Interviewer: The target is riboflavin kinase from Bacteroidota, possibly a single domain of it: MKVEAVIKQGHGVASGKAKDPRYPKGTLQAQSQHFSQKGLDLSPYFLGTINLDIAPFSFKILHPKHFLENINWSRFIPPENFYFFDVSLHINENSYKGLIYMPDPATKAEHFQNPTILELLLPKIDGLNYGDAVTIEVDDEQIELKKTLEKPDQK

The starting design is a 63-residue minibinder: MKELIKELKDLKEAYEKHGLEGNKSYFSLRWFLNQLEKNIDYTEEEFKAQIEYYEMILEKLIQ

Predicted structure:
Amino acid sequence: MKVEAVIKQGHGVASGKAKDPRYPKGTLQAQSQHFSQKGLDLSPYFLGTINLDIAPFSFKILHPKHFLENINWSRFIPPENFYFFDVSLHINENSYKGLIYMPDPATKAEHFQNPTILELLLPKIDGLNYGDAVTIEVDDEQIELKKTLEKPDQK
Amino acid sequence: MKELIKELKDLKEAYEKHGLEGNKSYFSLRWFLNQLEKNIDYTEEEFKAQIEYYEMILEKLIQ
């Protein structure tokens, strides 16, 4: 399924731009060795996330590509679960394969996220700007993207 | 360090005064305080980061 999305500025916690002294190189770098120990290698990706607004769509988790449970990656917060889904980002005439990176909302203790925001792990892509429109393609067996059937709330 | 631990405990009480005991951030804060009782070493800079983070979340929750 293909959905149009808009590139949004994130909080910079994944990449370390937030300058959190607990995670000087970002949360993603701190987590990556724990993911690797569970068989998920993030070395193909830039160590940061691209934040995409998929509104008016939302997501429903089906059968994730990877579901990593009880990851004790930080001495400052309780263990967390992580979902990953296959995704392709299409911009102009180029296509980039990666993963949707989704800390499990049920175990996430920090960093509130709007439920229409997806975080993508992708190879480094030059020329992306906040506000750029892109198309993402997901595996409908892994994750469902759907519009609400309710009357639109534009707030 | 004792002053920083007191600040963190005072922050926990501030969450409670605002009725935020059901919030995931409050549970994380309680979990962290329990780690301290287990003699897990943290630096003063790490403590200050924890305090600042929970203060930021509390401010967002009460706005």
């Amino acid at each position: 399924m293909k959905v149009e999305a808009v590139i949004k500025q994130g909080h910079g916690v994944a990449s370390g731009k937030a300058k959190d002294p607990r995670y000087p190189k970002g949360t993603l770098q701190a987590q990556s060795q724990h993911f690797s120990q569970k068989g998920l290698d993030l070395s193909p990706y830039f160590l940061g996330t691209i934040n995409l607004d998929i509104a008016p769509f939302s997501f429903k988790i089906l059968h994730p590509k990877h579901f990593l449970e009880n990851i004790n990656w930080s001495r400052f917060i309780p263990p967390e679960n992580f979902y990953f889904f296959d995704v392709s980002l299409h911009i102009n005439e180029n296509s980039y394969k990666g993963l949707i990176y989704m800390p499990d909302p049920a175990t996430k203790a920090e960093h509130f996220q709007n439920p229409t925001i997806l975080e993508l792990l992708l190879p480094k892509i030059d020329g992306l700007n906040y506000g750029d429109a892109v198309t993402i393609e997901v595996d409908d067996e892994q994750i469902e993207l759907k519009k609400t059937l309710e009357k639109p709330d534009q707030k | 360090m004792k002053e920083l631990i007191k600040e963190l405990k005072d922050l926990k009480e501030a969450y409670e005064k605002h009725g935020l005991e059901g919030n995931k951030s409050y549970f994380s804060l309680r979990w962290f305080l329990n780690q301290l009782e287990k003699n897990i070493d943290y630096t003063e800079e790490e403590f200050k980061a924890q305090i600042e983070y929970y203060e930021m979340i509390l401010e967002k929750l009460i706005q």

Where do they meet?

Designer: All structures and outcomes here are computed predictions, not measurements. The binder's second and third helices, and the loop between them, face target loops carrying Arg22 and the stretch Arg75, Phe76, Ile77 and Pro78. The binder's Trp31 lies along that stretch, and its Glu46 forms a salt bridge with Arg75. Each step mutates the incumbent, the best design so far.

Interviewer: Start with arginine in place of Lys12 and phenylalanine in place of Gln50. Lys12, in helix 1, has no lasting contact. Gln50, in helix 3, hydrogen-bonds to the target's Arg22 and Phe76 backbone, and rests against Phe76. What happens to complex formation?

Designer: It is predicted to be disfavoured, and no reliable pose emerges. Phenylalanine cannot make those hydrogen bonds, which may matter, though two residues change together.

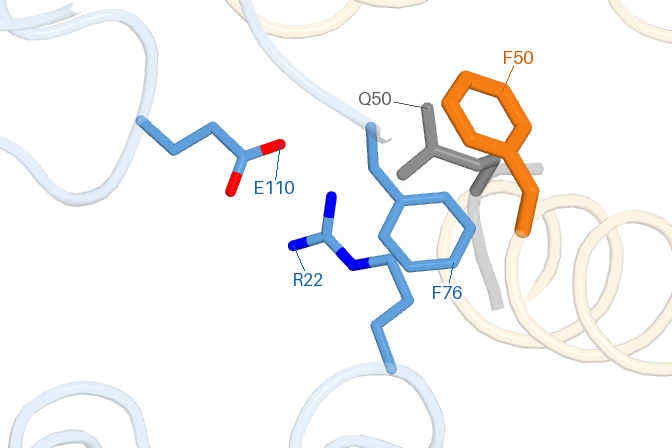
Phenylalanine in place of Gln50 near the target's Arg22, Phe76 and Glu110, with the old side chain gray, the new one orange and target residues blue. Each close-up shows one of several predicted models, with close polar atoms joined by dashes; the discussion ignores those that don't recur across predictions.

Interviewer: How would you classify tyrosine in place of Gln50, alone?

Designer: Affinity-reducing, by prediction, again with an uncertain pose. Even with a hydroxyl, a bulky ring seems a poor substitute for the slender polar side chain.

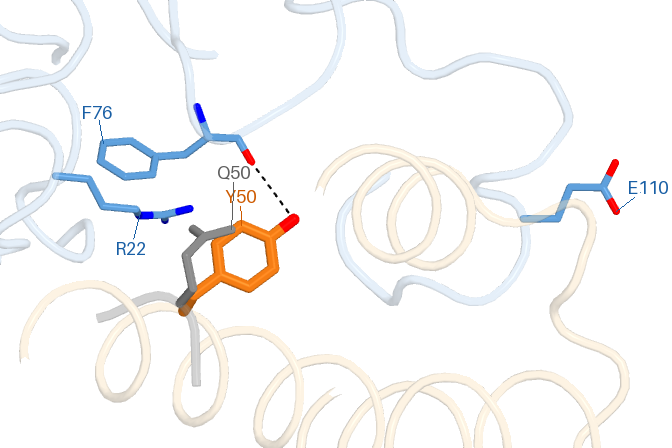
Tyrosine in place of Gln50, with the target's Arg22, Phe76 and Glu110.

Interviewer: Try methionine in place of Tyr42, phenylalanine in place of Tyr53 and arginine in place of Tyr54. Tyr42, in the loop, hydrogen-bonds to the target's Arg75 backbone and touches Arg75 and Phe76. In helix 3, Tyr53 meets the target's Glu110 and His111, and Tyr54 grazes Phe76. Does the binder hold on differently?

Designer: Yes, it is predicted to lose hold, with no dependable placement. Losing Tyr42's hydrogen bond is one possible cause.

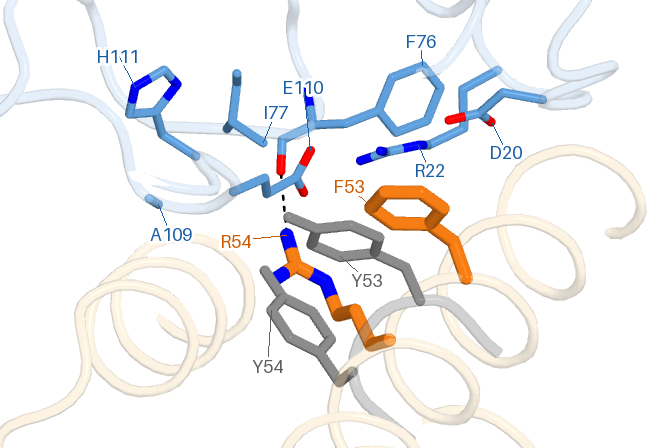
Phenylalanine in place of Tyr53 and arginine in place of Tyr54, with target residues including Arg22, Phe76 and Glu110.

Interviewer: What about aspartate in place of Glu45, a helix 3 residue that brushes the target's Pro21?

Designer: Complex formation is predicted to be about unaffected. Aspartate keeps the charge and the marginal contact, and although the binder's Tyr53 leaves the target's His111, the incumbent stays.

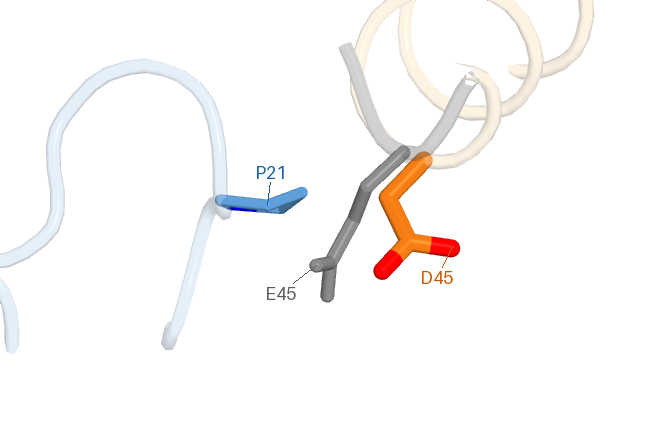
Aspartate in place of Glu45, beside the target's Pro21.

Interviewer: Classify threonine in place of Ser28 with glutamate in place of Gln50. Ser28, in helix 2, only skims the target's Phe76 to Pro78 and Ala109, while Gln50 has its hydrogen bonds to Arg22 and Phe76.

Designer: Strongly affinity-enhancing in the prediction, so this becomes the incumbent. Thr28 nestles against the target's Ile77 and Ala109. Glu50 forms a salt bridge with Arg22 and stays against Phe76, without the backbone hydrogen bond. Tyr53 leaves His111. The added methyl and the charge pairing could both help, but their shares are unknown.

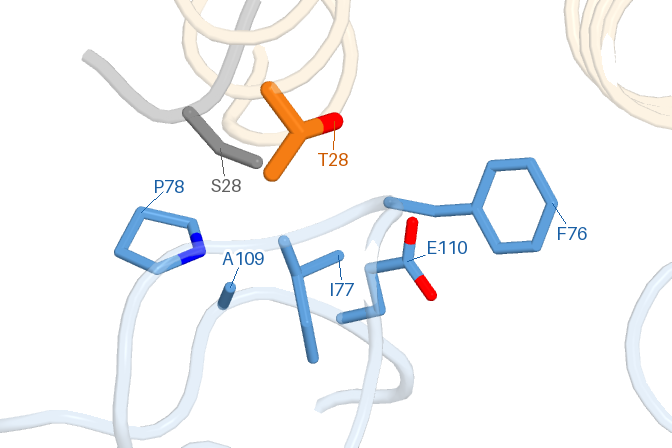
Threonine in place of Ser28, with target residues including Ile77, Pro78 and Ala109.

Interviewer: Next come tyrosine in place of Asp41, whose backbone hydrogen-bonds to the target's Arg75, and methionine in place of Tyr53, now against the target's Asp20, Arg22 and Glu110. Does the hold change?

Designer: Yes, the expected hold is far weaker, and the pose is unresolved. Removing an acid near Arg75 or a broad ring near Arg22 could each be responsible.

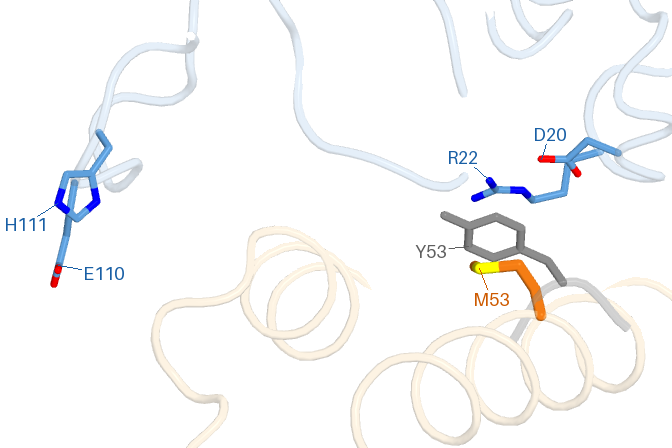
Methionine in place of Tyr53, with the target's Asp20, Arg22, Glu110 and His111.

Interviewer: And valine in place of Ile40, a loop residue with no consistent contact?

Designer: Predicted complex formation is much the same. Valine just brushes the target's Arg75, apparently too little to matter, and is not kept.

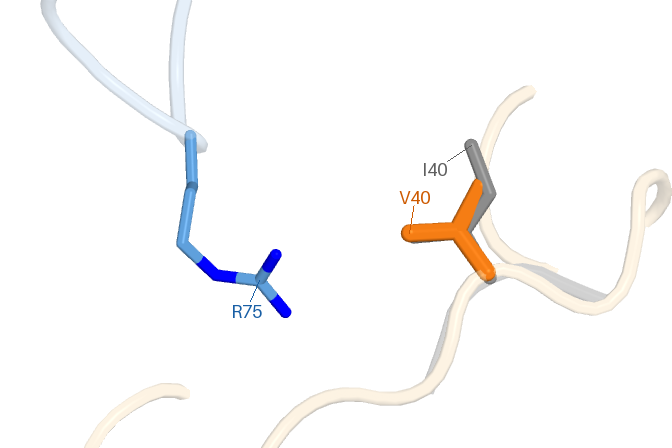
Valine in place of Ile40, near the target's Arg75.

Interviewer: Which class fits glutamate in place of Asp41, with its backbone bond to the target's Arg75?

Designer: It is computed to enhance affinity, and it joins the incumbent. The same backbone bond remains, so the contacts don't explain the gain.

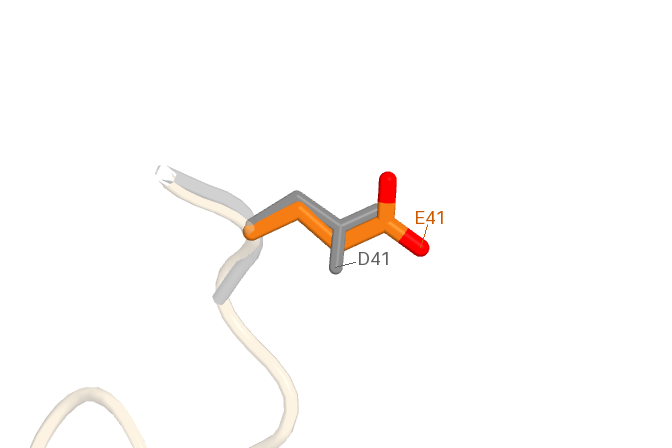
Glutamate in place of Asp41, with no target residue close enough to be drawn.

Interviewer: Take tryptophan in place of Lys24, threonine in place of Trp31 and isoleucine in place of Glu50. Lys24, in helix 2, has lost its initial hydrogen bond to the target's Pro105 backbone. Trp31 covers the target's Phe76 to Pro78, and Glu50 pairs with Arg22. How does the binder hold?

Designer: Far less well, the prediction says, with no trustworthy pose. Giving up both a large nonpolar surface and a salt bridge is the likely cost.

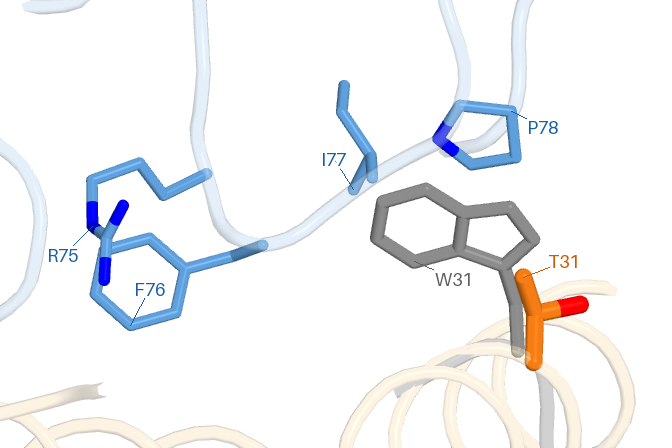
Threonine in place of Trp31, laid onto the earlier design's pose, with the target's Arg75 to Pro78.

Interviewer: Now glycine in place of Lys24, alanine in place of Glu37 in helix 2, and histidine in place of Tyr54. Only Tyr54 has even a faint contact, with the target's Arg22.

Designer: Complex formation is predicted to be favoured, and all three enter the incumbent. None of the new residues touches the target consistently, so the reason is unclear.

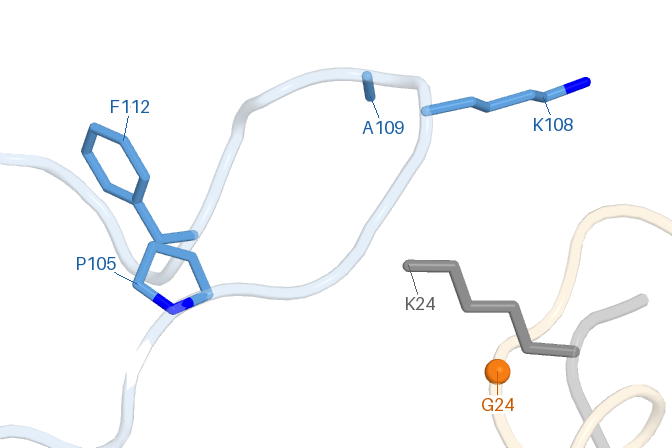
Glycine in place of Lys24, with the target's Pro105, Lys108, Ala109 and Phe112.

Interviewer: Classify arginine in place of Ile40, isoleucine in place of Glu46 and tyrosine in place of Glu50. Ile40 now grazes the target's Arg75. The glutamates pair with Arg75 and Arg22 respectively, and both touch Phe76.

Designer: Sharply affinity-reducing, as modelled, with no settled pose. Both acids disappear and a positive charge arrives near Arg75, which probably suits this basic site badly.

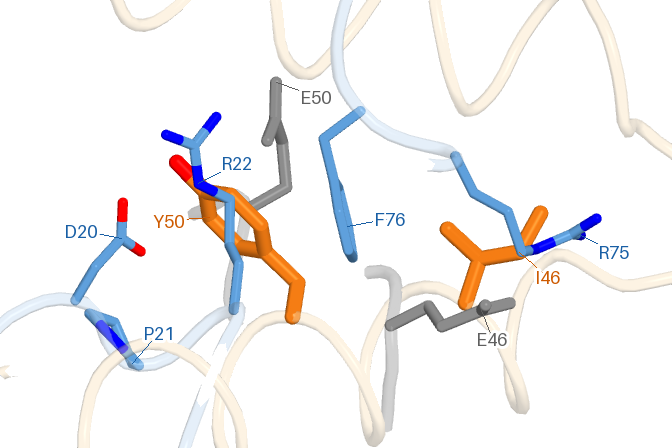
Isoleucine in place of Glu46 and tyrosine in place of Glu50, laid onto the earlier design's pose, with target residues including Arg22, Arg75 and Phe76.

Interviewer: At those same salt bridges, do arginine in place of Glu46 and aspartate in place of Glu50 alter the hold?

Designer: Yes, a large loss is predicted, and the placement is uncertain. Arg46 could repel the target's Arg75, and aspartate may be too short for Arg22, but neither is tested alone.

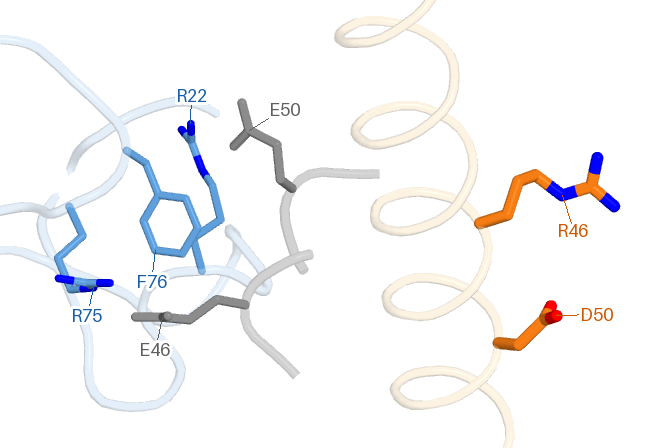
Arginine in place of Glu46 and aspartate in place of Glu50, laid onto the earlier design's pose, with the target's Arg22, Arg75 and Phe76.

Interviewer: Consider serine in place of Ala49, which sits in helix 3 against the target's Pro21 and Arg22.

Designer: No real change in complex formation is predicted. Serine keeps both contacts, presumably because it is similarly small. The incumbent retains alanine.

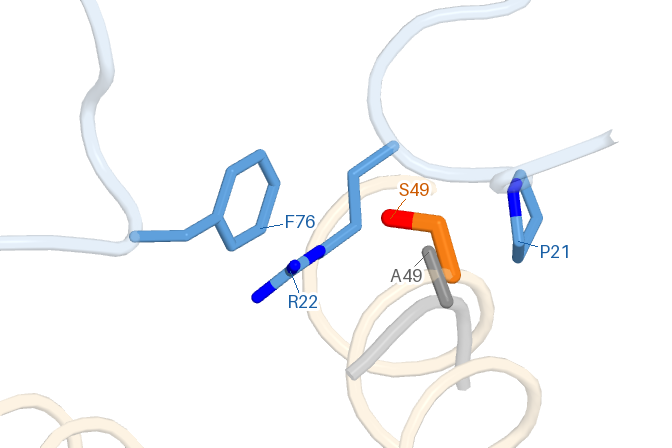
Serine in place of Ala49, with the target's Pro21, Arg22 and Phe76.

Interviewer: How about isoleucine in place of Trp31, valine in place of Glu46 and valine in place of Lys60? Trp31 spans the target's Arg75 to Pro78, Glu46 pairs with Arg75, and Lys60, in helix 3, has no regular partner.

Designer: Predicted affinity falls steeply, and no convincing pose appears. Isoleucine offers less surface than tryptophan and valine cannot form a salt bridge, so either could contribute.

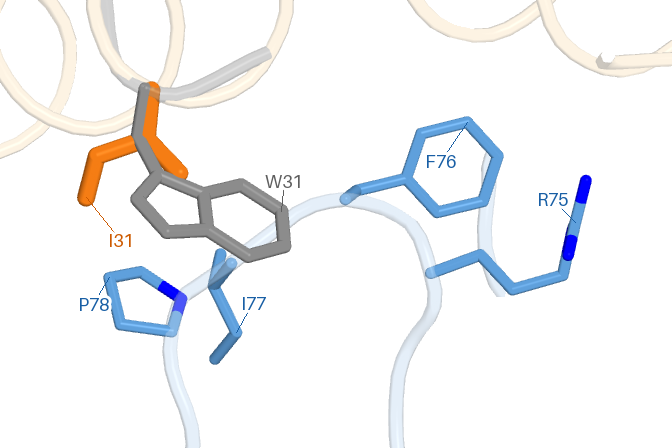
Isoleucine in place of Trp31, laid onto the earlier design's pose, with the target's Arg75 to Pro78.

Interviewer: Suppose we put tyrosine in place of Glu50, the partner of the target's Arg22, and glutamate in place of Met56, which skims the target's Lys19 from helix 3. Any difference in hold?

Designer: Yes, it is expected to be much weaker. Tyr50 lies against Arg22 and Phe76 and hydrogen-bonds to the Phe76 backbone, while Glu56 grazes Pro21. Those contacts apparently don't replace the salt bridge, though Glu56 may share the blame.

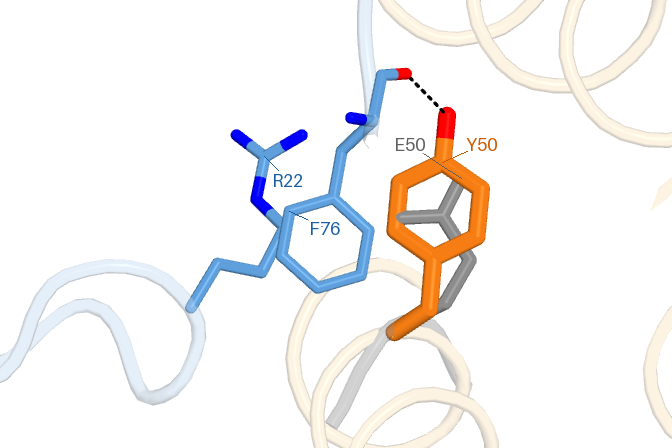
Tyrosine in place of Glu50, with the target's Arg22 and Phe76.

Interviewer: Then asparagine in place of Tyr42 and histidine in place of Tyr53. Tyr42 touches the target's Arg75 and bonds to its backbone, and Tyr53 now covers the target's Asp20, Pro21 and Arg22.

Designer: Complex formation is predicted to be heavily disfavoured, leaving the pose in doubt. Both replacements are smaller and may fall short of their partners.

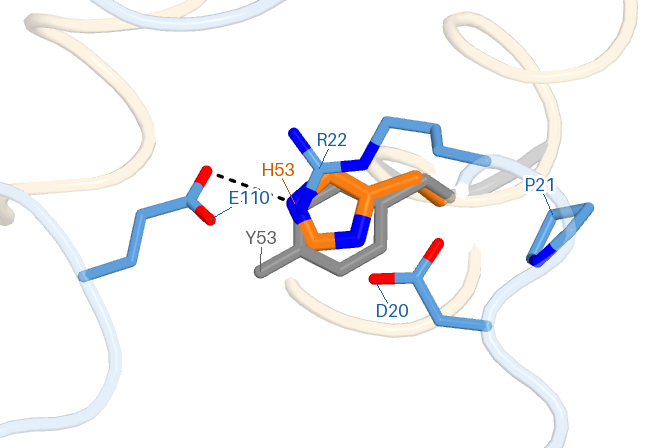
Histidine in place of Tyr53, with the target's Asp20, Pro21, Arg22 and Glu110.

Interviewer: How do you class glutamine in place of Tyr53, alone, on that same patch?

Designer: Affinity-reducing, according to the prediction. Glutamine touches the same residues and adds a hydrogen bond to the target's Asp20, which suggests tyrosine's broad ring is worth more than that bond.

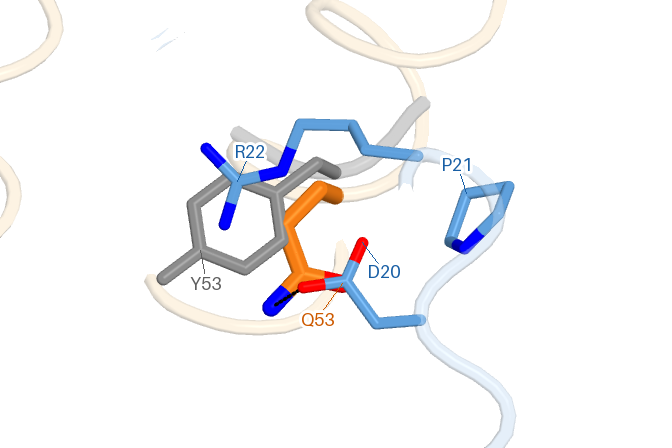
Glutamine in place of Tyr53, with the target's Asp20, Pro21 and Arg22.

Interviewer: Does phenylalanine in place of Ala49, against the target's Pro21 and Arg22, change the hold?

Designer: Yes, the modelled hold weakens. The ring meets the same residues, but since serine is tolerated, it probably crowds a tight space.

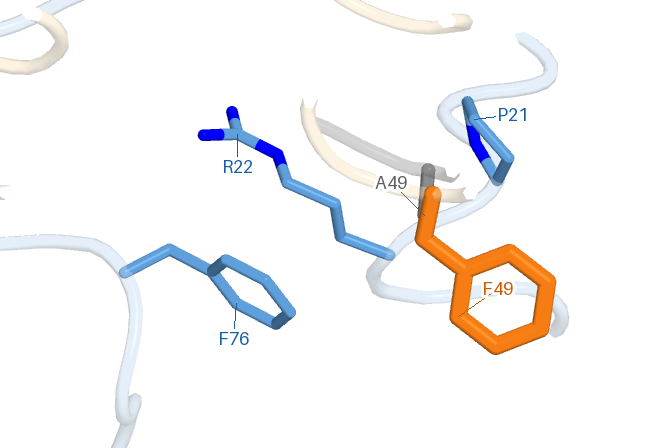
Phenylalanine in place of Ala49, with the target's Pro21, Arg22 and Phe76.

Interviewer: Which design comes out best overall?

Designer: The incumbent carrying Gly24, Thr28, Ala37, Glu41, Glu50 and His54. It is predicted to bind far better than the start, with a confidently modelled interface.

Its sequence is: MKELIKELKDLKEAYEKHGLEGNGSYFTLRWFLNQLAKNIEYTEEEFKAEIEYHEMILEKLIQ

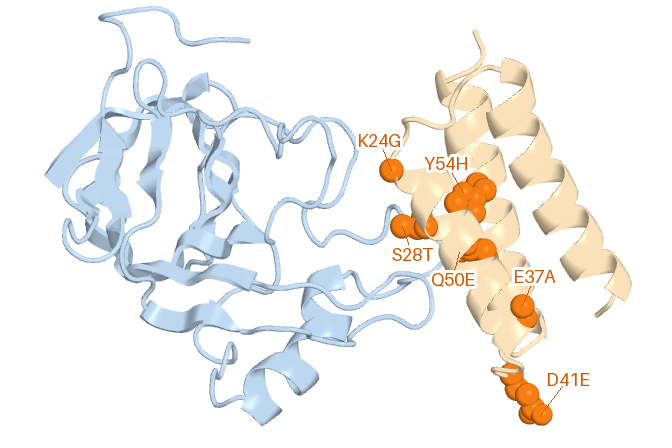
The final complex, with the target pale blue, the binder pale orange and side chains that differ from the start as orange spheres.

Interviewer: So what does this target want from a binder?

Designer: The predictions favour glutamates at binder positions 46 and 50, paired with the target's Arg75 and Arg22. They favour nonpolar cover for the target's Phe76 to Pro78, supplied by Trp31 with Phe27, Thr28 and Phe32. In the binder's loop, Glu41 and Tyr42 hydrogen-bond with Arg75. Facing the target's Asp20 to Arg22, tyrosine suits position 53 and a small residue suits 49.

They argue against rings at 49 or 50, and against trading Tyr53 for glutamine. Shrinking Trp31 or Tyr42, or removing the charge of Glu46, also looks costly, although that evidence comes only from combined mutations.